Mutating a nanobody against Mycoplasma triosephosphate isomerase

Target: MASGKRIIGNLKMNFMRHELNYYFLELKKKFQNETPEHSLGLAVPYIYLEKTAEQLESAIQLLAQDVHHLEKGAYTSSISAPQLSSINVRSTLIGHSECRALGQTAEIISEKVRIAILNGFNVVYCCGKSPLTEIKKELFFINSANLDKLSIAFEPLSAIGSGSAMPPELVEKQLEEIKSLVMEMWGEPGRKVPLLYGGSVSKTNYKSFLALSTCDGILVGSASLNIDSLWEMAMNR

Starting nanobody: QVQLQESGGGLVQAGGSLRLSCAASGSIADFFSVGWYRQAPGKQREFVAISSIRDIEYAGSVKGRFTISRDNAKNTVYLQMNSLEPEDTAVYYCNVNTNWFLYWGQGTQVTVSA

The predicted pose of the binder on its target:
Amino acid sequence: MASGKRIIGNLKMNFMRHELNYYFLELKKKFQNETPEHSLGLAVPYIYLEKTAEQLESAIQLLAQDVHHLEKGAYTSSISAPQLSSINVRSTLIGHSECRALGQTAEIISEKVRIAILNGFNVVYCCGKSPLTEIKKELFFINSANLDKLSIAFEPLSAIGSGSAMPPELVEKQLEEIKSLVMEMWGEPGRKVPLLYGGSVSKTNYKSFLALSTCDGILVGSASLNIDSLWEMAMNR
Amino acid sequence: QVQLQESGGGLVQAGGSLRLSCAASGSIADFFSVGWYRQAPGKQREFVAISSIRDIEYAGSVKGRFTISRDNAKNTVYLQMNSLEPEDTAVYYCNVNTNWFLYWGQGTQVTVSA
């Protein structure tokens, strides 16, 4: 039986409550009628996570879009890993370029990954500006025994929100370099770290990325806001 | 890589019961979800049951008759099937979602005779 690959829809800062409720109900209907080839996850805004954890189709993984680097304290506006765990959310994106653009430093990103893993979270670590440098600097501390909690999403800055994805052959080259680096850092356990591509992925180009042997999945932004587009990608149509 | 092996299928008369097992090569306590799907000849694979970290769900056609469970110590997922009907005839597949990837077993045949 062949395994599917990983598709993560990053909803970013989208949907009013009613729109998201409709979105989830329609996804549940699709799962009732068909079985997707690829696995699905959704990264959902903080304010919707608790309700989403109650409503979302059981087969879809739920992720937060970020997490604080400390577990509690005087950090007004922030959400911690223990708080997310208390509403049954145990996966998150960390280091997305939009978070970095708001001032998250390499030290902060590194500590977010550390704290999330210590709290038993699955982490989708995002890089893209200088991926090899970012990975080395921000992930060096991870014990190889905890790599089963890590995946790495490569989103080149030129491709994010631009409507123009990086050509697949260049993506393959970059993912091969990332794979070589993680194997150098952690040996054979590093080979198992899933690698994802993101940046202007859509129903018209996703197959090109999923066909790459070095690409284990995709991180989808604006195209994931359309239910039919997301579903076409999950079905591998 | 997770390897899955189903067992417990066979021929049973309508109204009977079967218990399917799915042995996993990894710790099922760590998986996001475990589930059962089935495929009848000429039809698409369809959902039967899932046990995720959030909840347990069943397809409407099996609710009340089938029960998914797991034994974390044995790394085994079960599907207890009661009150079997001829339309339950299919190859039954277990699957797991490890939070990153979806893995499927080879399937086990269930045949329900009238």

Both chains are numbered sequentially, without antibody numbering. At the start, the binder's CDR1 and CDR2 meet the target around Ala53 to Gln61, CDR3 reaches Asn122, Asp148 to Ser151 and Pro194, and the framework touches Thr35. All structures and outcomes are computed, not measured. Each candidate mutates the reference, the best binder so far.

1. Does Phe32Leu with Trp100Tyr weaken or strengthen association with the target? Prediction: it weakens it greatly. In the reference, Phe32 rests against target Ala59 to Gln61, and Trp100 against Lys149 to Ser151 and Pro194. The smaller replacements yield no reliable binding geometry, and neither can be blamed individually.

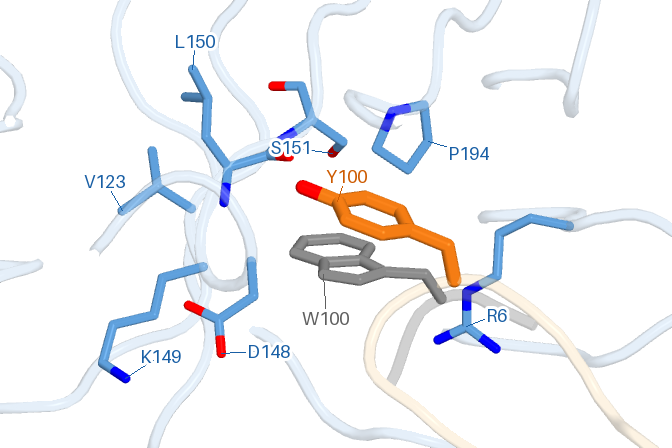
Trp100Tyr, overlaid on the reference pose near target Asp148, Leu150 and Pro194, with the old side chain gray, the new orange and target residues blue. Throughout, dashed lines are the polar contacts of just the one model drawn; the text follows the consensus of the predictions, so the two can differ.

2. Claim: Trp100Gln binds better than the reference. Agree or disagree? Prediction: agree, far better. This CDR3 position loses much of its packing but extends its hydrogen bonding from the target's Asp148 backbone to those of Leu147 and Leu150. A flexible amide plausibly suits these exposed backbone groups in this pose. Binder Leu102 also gains a backbone bond with target Gly4. This becomes the reference.

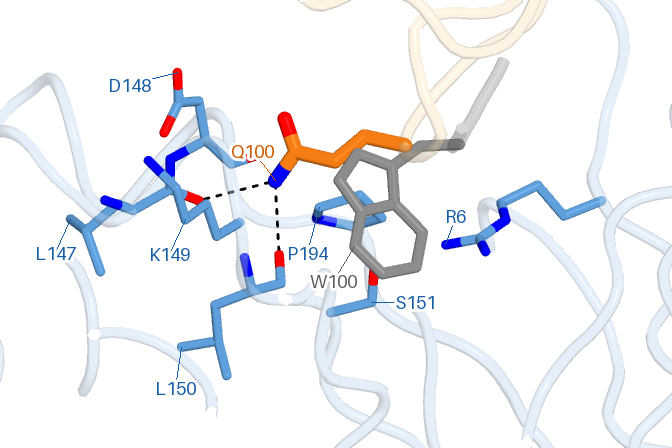
Trp100Gln beside target Leu147, Asp148 and Leu150.

3. Does Glu57Asp with Phe101Leu bind less or more avidly than the reference? Prediction: less avidly. Binder position 57, in CDR2, stays negative beside the target's own Glu57. Leu101 trades the ring's contacts with target Pro194 and Asp216 for Ala2. Their separate effects are unknown.

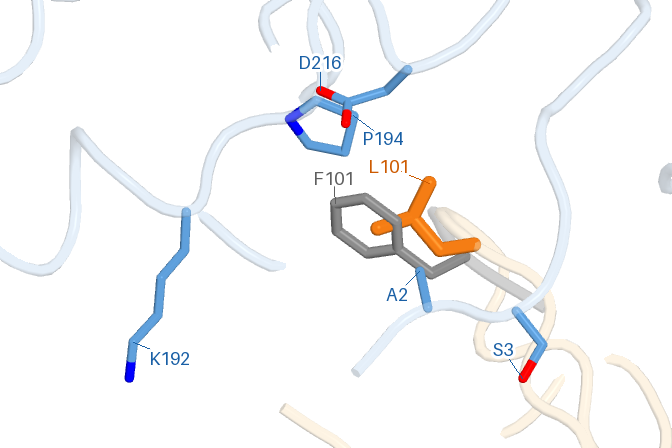
Phe101Leu with target Ala2, Pro194 and Asp216.

4. Does Leu102Lys weaken or strengthen association? Prediction: it weakens it greatly. Leucine lies against target Ser39 and pairs its backbone with Gly4. Lysine bonds to the backbones of Ser3 and Pro36 instead, which apparently does not replace the snug fit of an uncharged side chain.

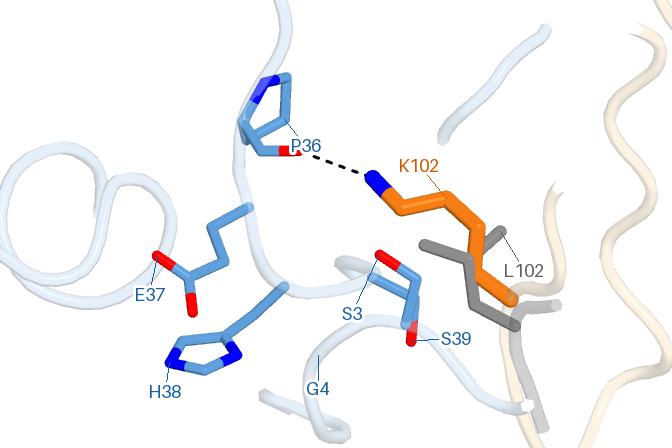
Leu102Lys among target Ser3, Gly4, Pro36 and Ser39.

5. Claim: Phe32Trp with Gln100Ser improves on the reference. Agree or disagree? Prediction: disagree; it binds far worse. Trp32 adds hydrogen bonds to the target backbone at Ser58 and Ile60, but the short serine loses glutamine's bonds, retaining only contact with Pro194. Binder Arg45 and Asn99 also lose bonds. Either mutation could be responsible.

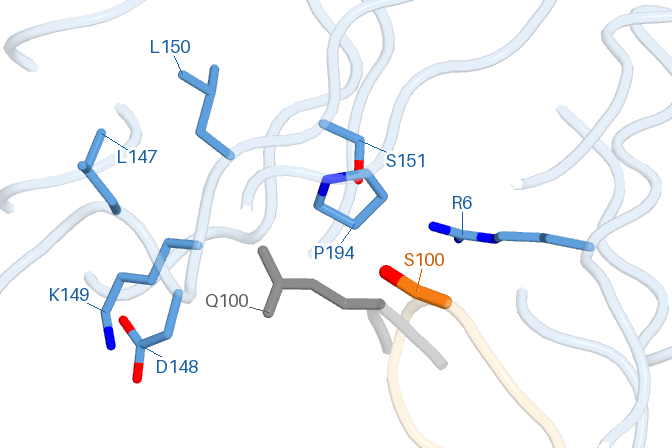
Gln100Ser near target Leu147, Asp148, Leu150 and Pro194.

6. Is Phe32Thr a less or more avid binder? Prediction: much less avid. Threonine keeps contact with target Gln61 but loses Ala59 and Ile60, and the backbone bonds from binder Asn99 and Leu102 disappear. This single mutation suggests that the CDR1 ring helps seat CDR3 too.

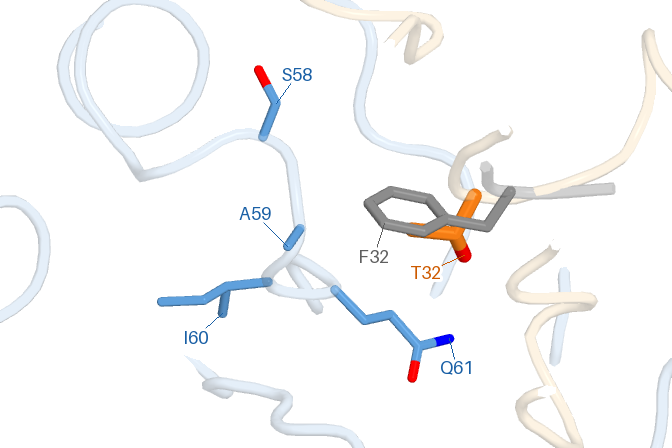
Phe32Thr facing target Ala59, Ile60 and Gln61.

7. Does Thr98Gln weaken or strengthen association? Prediction: it weakens it greatly. Thr98 has no persistent target contact, yet the candidate has no dependable pose. Contacts cannot explain this; perhaps threonine supports the shape of CDR3.

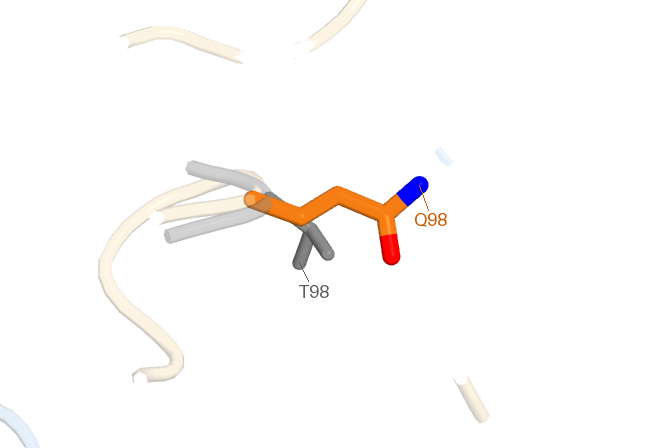
Thr98Gln, with no target residue close enough to draw.

8. Claim: Glu57Lys with Phe101Gly binds better than the reference. Agree or disagree? Prediction: agree, far better. Lys57 removes the like-charge pairing with target Glu57 and only grazes Ser58. Gly101 gives up Pro194 and Asp216, brushing Gly4, Arg6 and Ser39. The pose shifts: binder Phe32 leaves Ala59 and Ile60 and reaches Asn122, while Ile53 meets Arg90 and Arg54 meets Leu62. Charge relief, a less bulky loop or both may be responsible. Both mutations enter the reference.

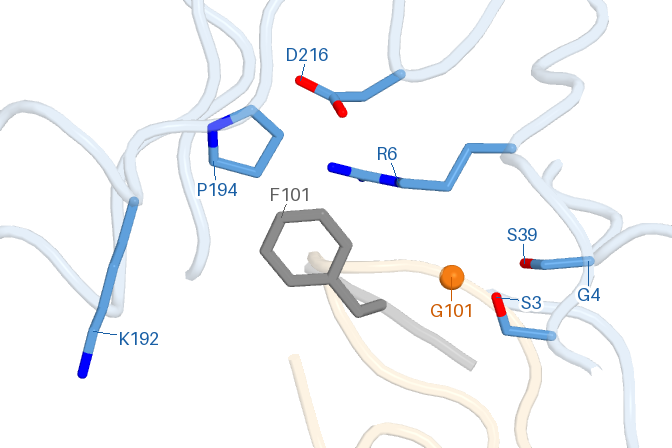
Phe101Gly with target Gly4, Arg6, Ser39 and Pro194.

9. Does Asp30Ile with Gln100Trp bind less or more avidly? Prediction: more avidly. In CDR1, isoleucine replaces a negative charge near target Asp148 with a packing contact. Gln100, since the shift, bonds to the target's Lys192 backbone; tryptophan keeps that bond and leans against Asp148 and Pro194. Binder Asn97 and Asn99 gain bonds to Leu40 and Asn122, respectively. Tryptophan may suit the new pose better than the old, though its contribution is not isolated. This becomes the reference.

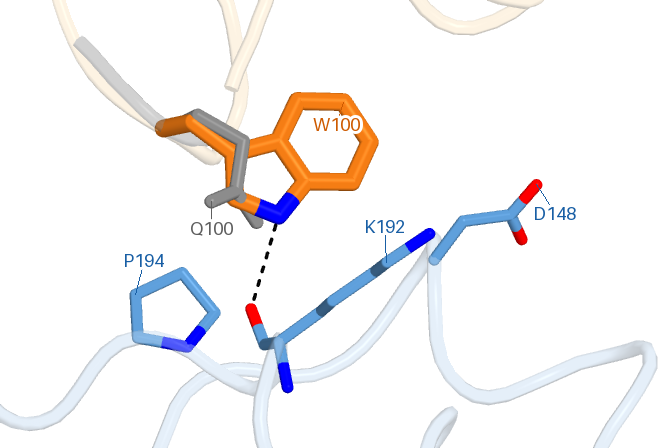
Gln100Trp beside target Asp148, Lys192 and Pro194.

10. Does Phe32Pro weaken or strengthen association? Prediction: it weakens it. The phenyl ring now touches target Arg6, Gln61 and Asn122, while proline keeps only Gln61. Despite some new contacts nearby, binder Asn97 and Asn99 lose bonds to the Leu40 and Leu150 backbones. Again the ring seems to support CDR3.

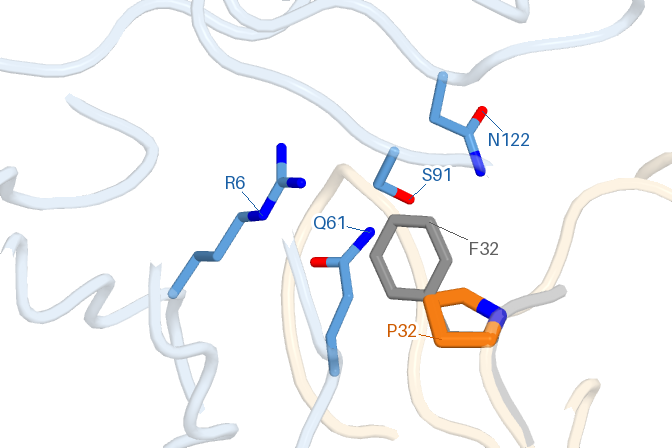
Phe32Pro among target Arg6, Gln61 and Asn122.

11. Claim: Ile30Pro with Phe32Arg is the better binder. Agree or disagree? Prediction: disagree; it is far worse. Pro30 hardly reaches target Asp148. Arg32 hydrogen bonds to Ser39 and Gln61 but brings positive charge near target Arg6, and binder Asn97 loses its bonds to the target backbone. Repulsion and lost packing may both contribute.

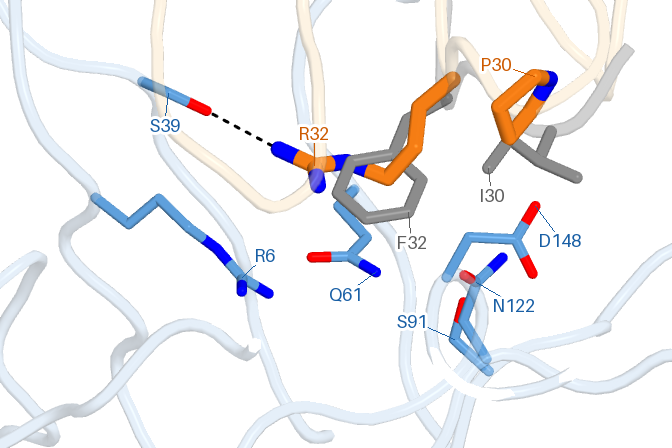
Ile30Pro and Phe32Arg with target Arg6, Ser39, Gln61 and Asp148.

12. Does Asp55Gln with Leu102Arg bind less or more avidly? Prediction: less avidly. Gln55 preserves the CDR2 bond to target Ser58. Arg102 keeps the Gly4 pairing and bonds to the Pro36 backbone but loses contact with Glu37, while binder Asn97 loses its bonds to Ser39, Leu40 and Ala59. The lysine result makes position 102 the likelier cause, without proving it.

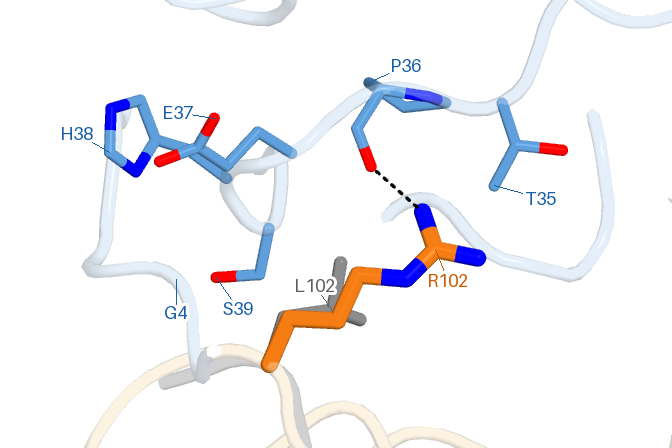
Leu102Arg near target Gly4, Pro36, Glu37 and Ser39.

13. Does Ile53Asn weaken or strengthen association? Prediction: neither, to any clear degree. Isoleucine rests against target Arg90, whereas asparagine only skims Asn88 and Arg90. This CDR2 contact seems to contribute little, and the reference keeps isoleucine.

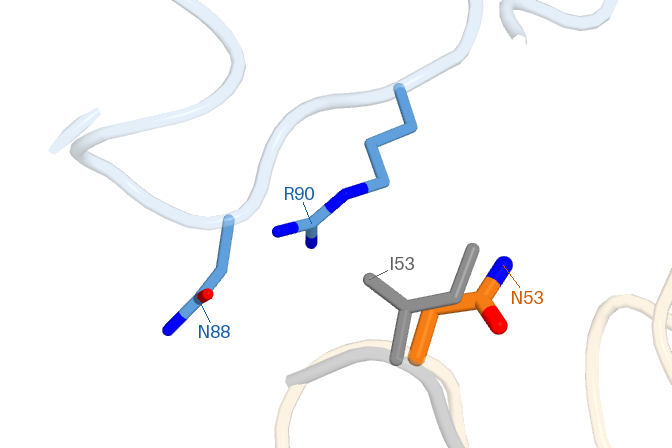
Ile53Asn beside target Asn88 and Arg90.

14. Claim: Ser52Asp with Asn99Arg outdoes the reference. Agree or disagree? Prediction: disagree; it binds worse. Asp52 presses closer to target Ser58, but binder Asp55 loses its bond there, and Arg54 loses its bond to Ala53. Arg99 reaches the target's Lys192 backbone yet gives up asparagine's side-chain bonds to Arg6 and Asn122. Either mutation may disturb these networks.

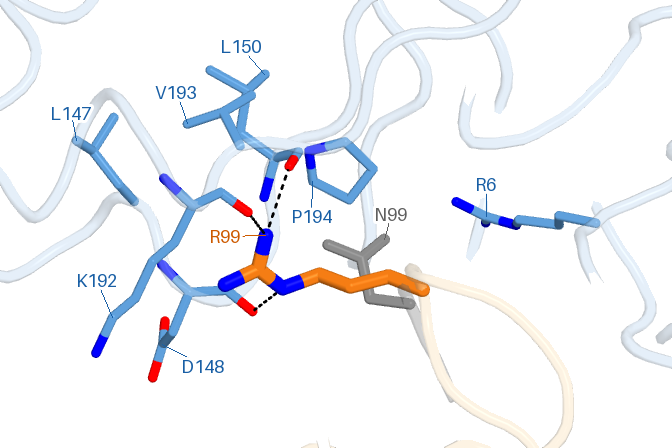
Asn99Arg among target Arg6, Asp148, Leu150 and Lys192.

The best design is candidate 9, predicted to bind far better than the start. It carries Asp30Ile, Glu57Lys and Phe101Gly, with Trp100 restored.

Final nanobody: QVQLQESGGGLVQAGGSLRLSCAASGSIAIFFSVGWYRQAPGKQREFVAISSIRDIKYAGSVKGRFTISRDNAKNTVYLQMNSLEPEDTAVYYCNVNTNWGLYWGQGTQVTVSA

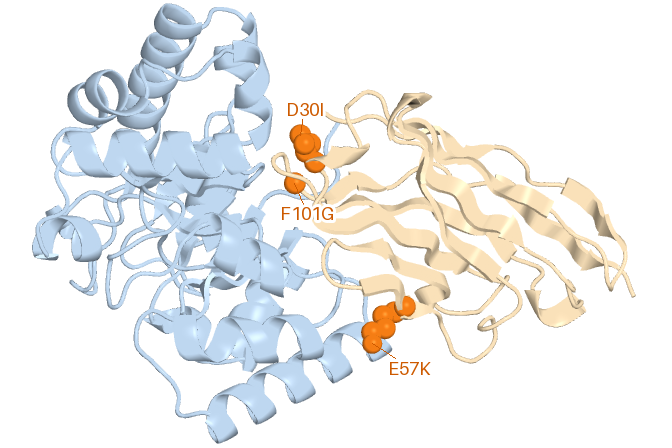
The final complex, with the target pale blue, the binder pale orange and side chains differing from the start as orange spheres.

The predictions favor a phenyl ring at binder position 32, against target Arg6, Gln61 and Asn122, and leucine at 102, along Glu37 to Ser39 with its backbone paired to Gly4. Compact amides at 97 and 99 supply hydrogen bonds to the target's strands and nearby loops, while Arg54 grips the backbone around Ala53 to Ile60 and Asp55 bonds to Ser58. Position 100 appears to depend on the pose: glutamine is favored initially, but tryptophan features in the final design, beside Gly101. Thr98 is worth keeping despite lacking steady contacts, and position 53 tolerates asparagine.

The predictions argue against shrinking Phe32 or placing long, positive side chains at 102. More tentatively, because these mutations came in pairs, they favor avoiding like charges: acids at binder positions 30 and 57, near target Asp148 and Glu57, and arginine at 32, near target Arg6.